The target is DNA endonuclease V from Salacisavirus pssm2.

Target sequence: MNMNSFITKLKNPKTKEYNILKKEILSMHFPWNYRESTNPVDNIDSNEFTPNPVYQHTIVAGADVNPEFLIPVVESQYAEPMFCIIRQILDYNRIEYTQIHRCVVNQLHYWDGKPSPPHLDHHTFFHRNCLIYLNSFDKGEISLYDENCELMESYKPYEDDIVIFDGYNHSVNQCEPMQRRVVIVFTYS

Starting binder sequence: MSEEEVEEVREKVEKLLEKYYDVEIKEFEVLDTRDREDGFDILARVAVFNKRTGKDNTLLAFIEVRGDRIFVLLSLAANPEGQAALLSARR

Folding the sequences together gives this model.
């Protein structure tokens, strides 16, 4: 069969719970942690990629976060409302799941216009990614790459889009200046 | 819920944790259960051995059982914020 797309768009039921959590995340009171990129692309010809600073809120710390303890753990007061909407979205789209390996909310801003370096969230097991786009912005595409670092597909998101894709290397374009890109990101199996 | 049902869940959780995280269950203590229309939920304290580090850890696990499917949320038992979040997820 000829598969022309690696990114699947899901239907967003836009439940009451979704709208409540979305409003909370976008509010001026949502608790973000600033993270500088700690993995510089040293000696990259900085013409291609920039590790972006990010404002992040962790719901489930990822399986690879602590080298001493490689199990995903819940870390946020927002865990219950987050899992509520995750269940609603996945069930509505008839997606089966058994485990969430990582769940964060990311807020990205313009930096220098270059995409993030391609990366993989988990290296030791099969997983899928789900991204829920909470607001409107220009650019901010996600790109998937194969094992040879060749571009497979790019997707331009719109507000309230939900996409899933397998555990491919991926990078993110920056949005335009004076905008922000707010996305729920989780990995699952 | 019967002891057979709990043991079946324990085995499924052990396979899940081994498959993804290279972790062995040493103890599985049921703290609470709740019946649901389409299954049941279990809150458990789970002592694990991390095969990669050679160390023991204690987790709190919230487990949803729906037919043959399970879904597991974990926190460190010593982490009060994680415990509170996991307990609220029971609703």
């Amino acid at each position: 069969m000829n598969m022309n797309s690696f990114i699947t768009k899901l239907k967003n039921p836009k439940t009451k719970e979704y709208n409540i959590l979305k409003k909370e995340i976008l509010s001026m009171h949502f608790p973000w942690n600033y993270r500088e990129s700690t993995n510089p692309v040293d000696n990259i010809d900085s013409n291609e990629f920039t590790p972006n600073p990010v404002y992040q809120h962790t719901i489930v710390a990822g399986a690879d976060v602590n080298p001493e303890f490689l199990i995903p753990v819940v870390e946020s007061q927002y865990a219950e409302p987050m899992f509520c909407i995750i269940r609603q979205i996945l069930d509505y789209n008839r997606i089966e799941y058994t485990q969430i390996h990582r769940c964060v909310v990311n807020q990205l801003h313009y930096w220098d216009g270059k995409p993030s370096p391609p990366h993989l969230d988990h290296h030791t097991f099969f997983h899928r990614n789900c991204l829920i786009y909470l607001n409107s912005f220009d650019k901010g595409e996600i790109s998937l790459y194969d094992e040879n670092c060749e571009l497979m597909e790019s997707y331009k998101p719109y507000e309230d889009d939900i996409v899933i894709f397998d555990g491919y290397n991926h990078s993110v374009n920056q949005c335009e200046p004076m905008q922000r890109r707010v996305v729920i990101v989780f990995t699952y199996s | 819920m019967s002891e057979e049902e709990v043991e079946e869940v324990r085995e499924k959780v052990e396979k899940l944790l081994e498959k993804y995280y290279d972790v062995e269950i040493k103890e599985f203590e049921v703290l609470d259960t709740r019946d649901r229309e389409d299954g049941f939920d279990i809150l458990a304290r789970v002592a694990v051995f991390n095969k990669r580090t050679g160390k023991d850890n204690t987790l709190l696990a919230f487990i949803e059982v729906r037919g043959d499917r399970i879904f597991v949320l974990l926190s460190l038992a010593a982490n009060p914020e994680g415990q509170a979040a996991l307990l609220s997820a029971r609703r």

Every structure and binding effect described here is a computational prediction, not a measurement.

What happens when V72I, S75L and L76F alter the binder's fourth strand and the following loop? Predicted binding is weaker. Position 72 trades a hydrogen bond to the target's Gln99 for backbone pairing with neighboring Thr98, and binder Leu16 loses contact with Gln99. The other two positions keep their partners. A disturbed strand pairing may be responsible, but no mutation is isolated.

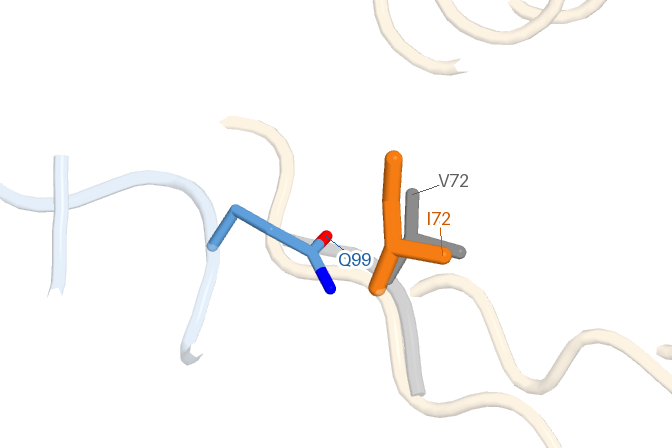
V72I near the target's Gln99, with the old side chain gray, the new one orange and target residues blue. Each close-up shows one of several predicted models, with close polar atoms joined by dashes; the description keeps to bonds found in a majority of the models.

How does K55A, in the third strand, compare with the starting design? Predicted binding is about the same. Neither lysine nor alanine holds a steady contact with the target, which probably explains the tolerance. The starting design remains the baseline.

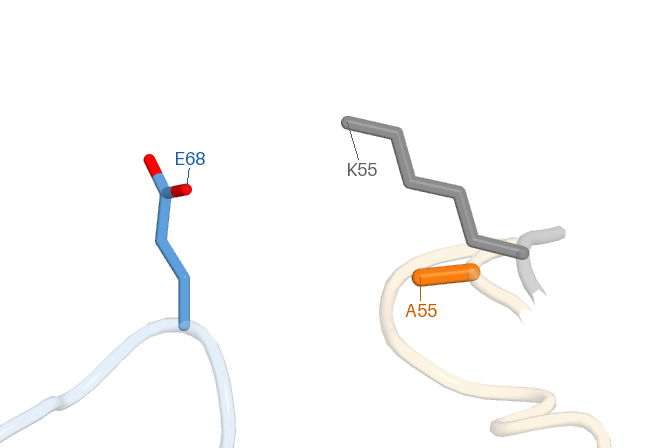
K55A with the target's Glu68.

What does V72Y do on its own? It is predicted to impair binding. Tyrosine rests against the target's Gln99, but the backbone hydrogen bond that valine made there disappears, as does binder Leu16's contact with Gln99. The ring may be too bulky for the strand to sit close.

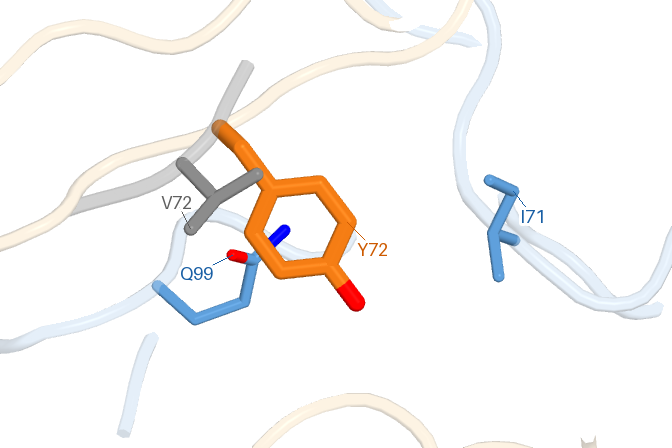
V72Y with the target's Ile71 and Gln99.

What about E81D, G82E and R91F, toward the binder's C-terminus? They are computed to be neutral. Positions 81 and 82, in the second helix, give up only glancing contacts. Phe91 removes an arginine that lay near the target's like-charged Arg87, but finds no steady partner. These positions appear peripheral.

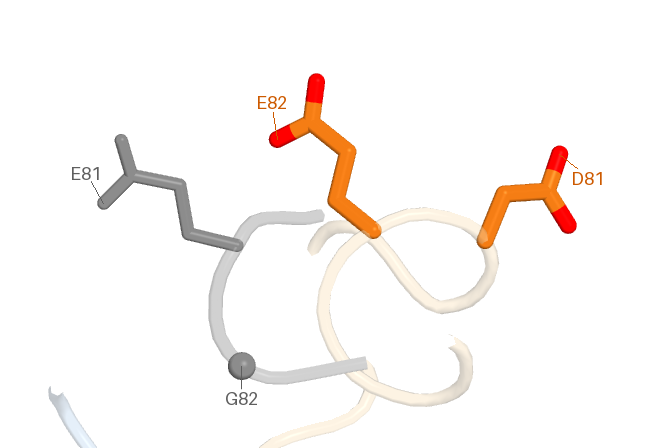
E81D and G82E, with the old binder laid onto the new pose and no target residue near enough to draw.

How does the first helix take L16F? Predicted binding hardly changes. Phenylalanine lies against the target's Gln99 just as leucine does, so the larger side chain seems to fit without adding much.

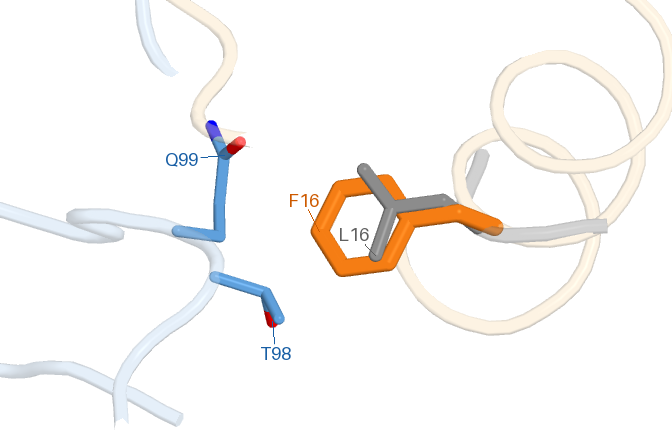
L16F with the target's Thr98 and Gln99.

What is the effect of A89L, in the second helix? It is a predicted gain. Alanine only grazes the target's Glu80, whereas leucine settles against it. Although glutamate ends in a charge, its stem is nonpolar, and the longer leucine plausibly covers that surface. This design becomes the baseline.

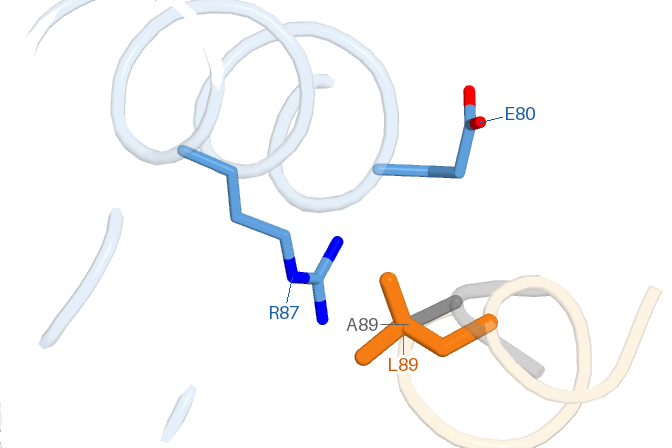
A89L with the target's Glu80 and Arg87.

What follows from I70V, V72I and L74G, all in the fourth strand? The combination is computed to be favorable. Leu74 paired its backbone with the target's Val74; glycine keeps that pairing and extends it to the target's Pro72. The binder's Ile72 retains the hydrogen bond to Gln99 and adds contact with the target's Ile71, while position 70 stays marginal. Binder Leu17 and Val48 also reach the target's Ile71 and Leu70, respectively, though some other contacts lapse.

Removing the side chain at 74 may let the chains approach more closely, but this trial cannot divide the credit. All three mutations join A89L in the baseline.

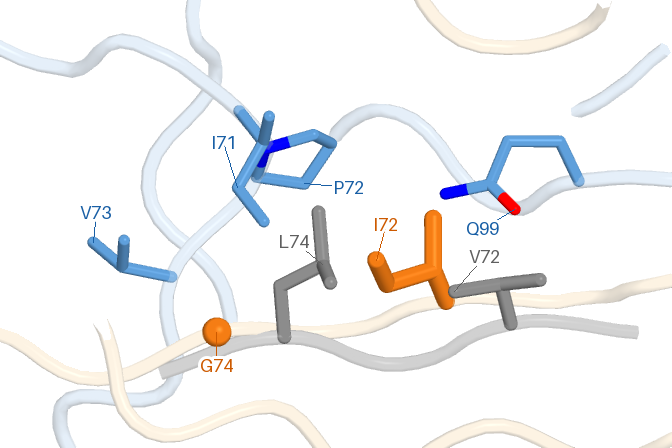
L74G and V72I with the target's Ile71, Pro72, Val73 and Gln99.

How do R52N, E64A and the reversion I72V fare? Predicted binding is essentially unchanged. The binder's loop residue Arg52 and third-strand Glu64 lose their salt bridges to the target's Asp64 and Arg87, respectively. Val72 keeps the hydrogen bond to Gln99 but lets go of the target's Ile71. Unless effects cancel, neither the salt bridges nor the isoleucine matter much, which points to L74G or I70V as the source of the previous gain. The baseline stays.

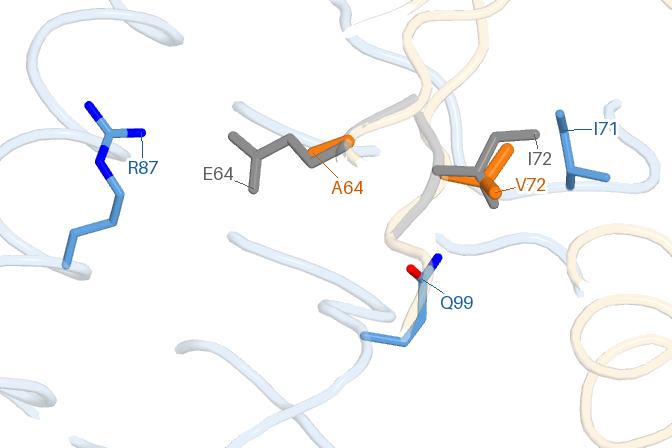
I72V and E64A with the target's Ile71, Arg87 and Gln99.

What does Y20N do in the first helix? It yields a poorer predicted binder. Tyrosine spans the target's His101, Phe125 and Ser189, while asparagine reaches only His101. Binder Arg69 and Leu76 lose contacts too. A small amide probably cannot cover this partly aromatic patch as a broad ring does.

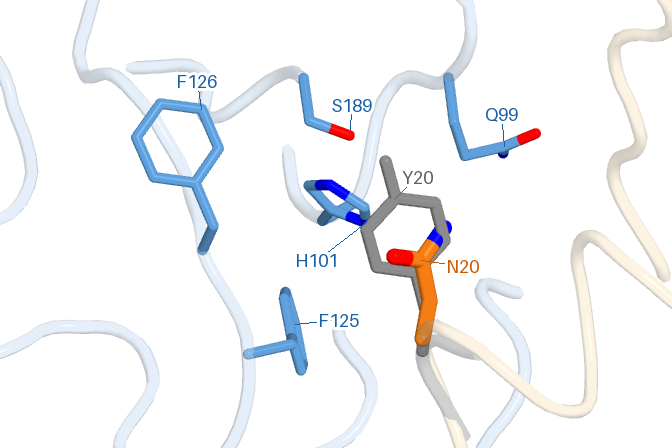
Y20N with the target's Gln99, His101, Phe125, Phe126 and Ser189.

What comes of combining N50Q, I72A and L89E? The result is a large predicted loss. The pose shifts, and second-strand position 50 leaves the target's Leu70. Ala72 keeps the hydrogen bond to Gln99 but no longer touches the target's Ile71, from which binder Leu17 also separates. Glu89 loses the target's Ala79 and sets a negative charge against Glu80. Repulsion and reduced nonpolar contact could both contribute.

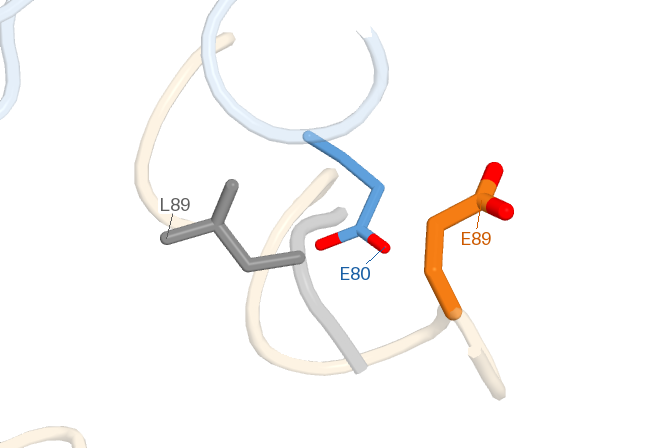
L89E with the target's Glu80, the old binder laid onto the new pose.

How does S88N, in the second helix, affect the design? It makes no appreciable difference to predicted binding. Serine and asparagine, both small and polar, merely brush the target's Glu80, so there seems little to gain or lose.

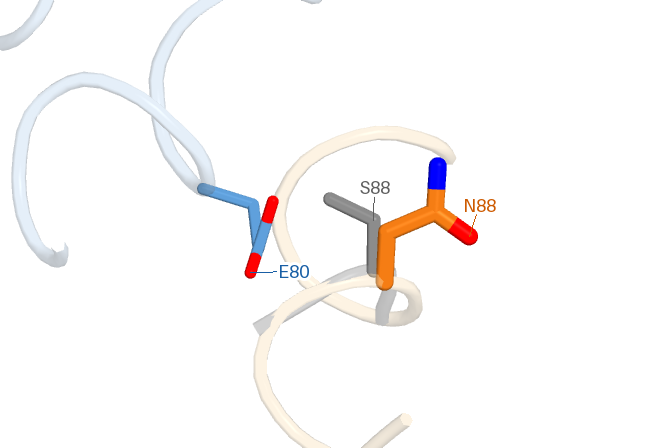
S88N with the target's Glu80.

What happens with L17A, E64Q and L89Y? They are computed to be unfavorable. In the first helix, Ala17 no longer reaches the target's Ile71, and Tyr89 abandons the surface of Ala79 and Glu80 that leucine covered. Binder Gln64 replaces the salt bridge to Arg87 with a hydrogen bond. Since an earlier trial tolerated losing that bridge, the two leucine replacements are the likelier causes.

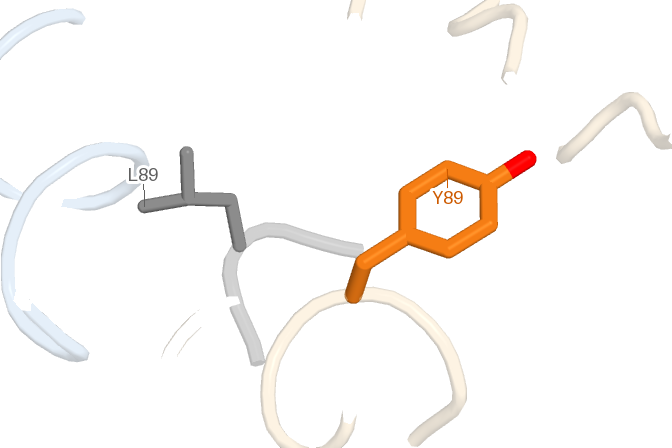
L89Y, with the old binder laid onto the new pose and no target residue near enough to draw.

How does the binder respond to F71Q and S75R in the fourth strand, with N79Y in the following loop? Predicted binding is much weaker. The binder's Phe71 nestles among the target's Phe83, Tyr97, Gln99 and Ile100. Glutamine hydrogen-bonds to the backbone of Ile100 but loses both aromatic partners. Arg75 and Tyr79 make firmer contact with the target's Val74 and Val73, respectively, yet binder Tyr21, Leu86 and Leu89 each shed contact. Putting a polar group in a largely hydrophobic site is a plausible cause, though it is not tested alone.

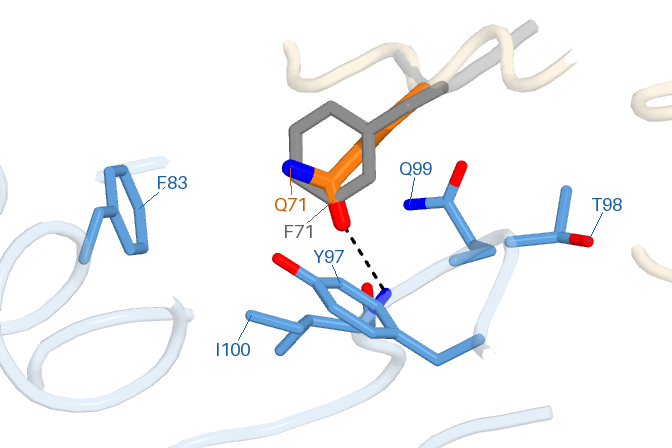
F71Q with the target's Phe83, Tyr97, Thr98, Gln99 and Ile100.

What is the effect of Y21F, E64D and G82R? They are predicted to impair binding severely. The complex can no longer be modelled reliably, so the new contacts are unknown. In the baseline, first-helix Tyr21 touches the target's Ala63, Ile71, Pro72 and Phe125 and hydrogen-bonds to His101. Phenylalanine lacks the hydroxyl, making that bond a suspect. Positions 64 and 82 tolerated other substitutions, but aspartate and arginine cannot be cleared on that basis.

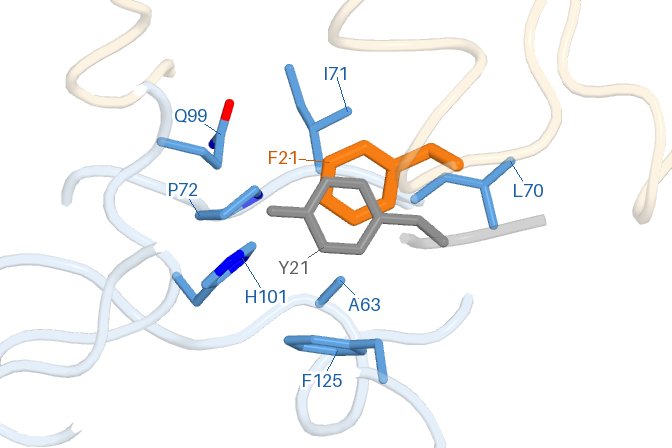
Y21F with the target's Ala63, Leu70, Ile71, Pro72, Gln99, His101 and Phe125.

Where do V48F, G74M and S88R leave the design? It is a poorer predicted binder. Met74 pairs only with the target's Val74, as the original leucine did, losing the backbone link to Pro72. Second-strand position 48 moves from the target's Leu70 to Ile71, which binder Leu17 and Ile72 cease to touch. Arg88 forms a salt bridge with Glu80, evidently without compensating. The pattern fits a preference for glycine at 74, although Phe48 may also crowd the interface.

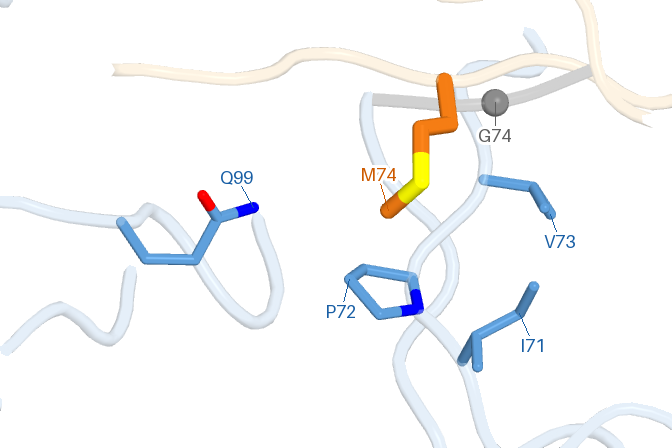
G74M with the target's Ile71, Pro72, Val73 and Gln99.

What do Y20K, K55N and S88Y do together? They bring a large predicted loss. Lys20 still reaches the target's His101 and Phe125 but misses Ser189, and neighboring Tyr21 loses its close contact with His101. Third-strand position 55 remains marginal, while Tyr88 leans on the target's Glu80. As with Y20N, removing the ring at 20 is a likely cause, though the other mutations may add to it.

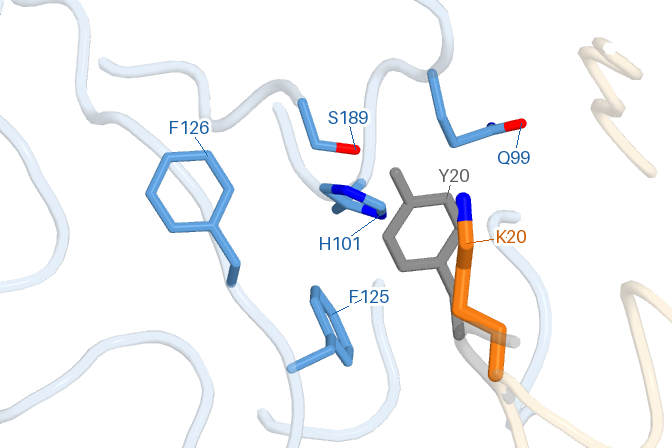
Y20K with the target's Gln99, His101, Phe125, Phe126 and Ser189.

The best design overall carries I70V, V72I, L74G and A89L. It is a far better predicted binder than the start, and its interface is modelled with confidence.

Final sequence: MSEEEVEEVREKVEKLLEKYYDVEIKEFEVLDTRDREDGFDILARVAVFNKRTGKDNTLLAFIEVRGDRVFILGSLAANPEGQAALLSLRR

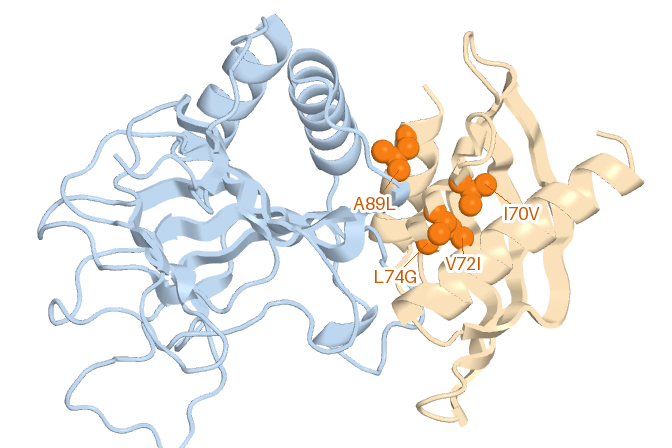
The final complex, with the target pale blue, the binder pale orange and side chains that differ from the start as orange spheres.

The predictions favor a binder whose fourth strand lies close to the target: glycine at 74, pairing with the backbone of the target's Pro72 and Val74, and valine or isoleucine at 72, preserving the hydrogen bond to Gln99. They favor tyrosine at 20 across the target's His101 and Phe125, and leucine at 89 against Ala79 and Glu80. Evidence from combined mutations also supports Tyr21 bonded to His101, Phe71 beside the target's Phe83 and Tyr97, and Leu17 against the target's Ile71.

The computed results argue against tyrosine at 72 and asparagine at 20. More tentatively, they discourage a long side chain at 74, lysine at 20, glutamine at 71, and glutamate or tyrosine at 89. Salt bridges from binder positions 52 and 64 appear dispensable, so backbone pairing and well-fitted nonpolar and aromatic side chains deserve priority.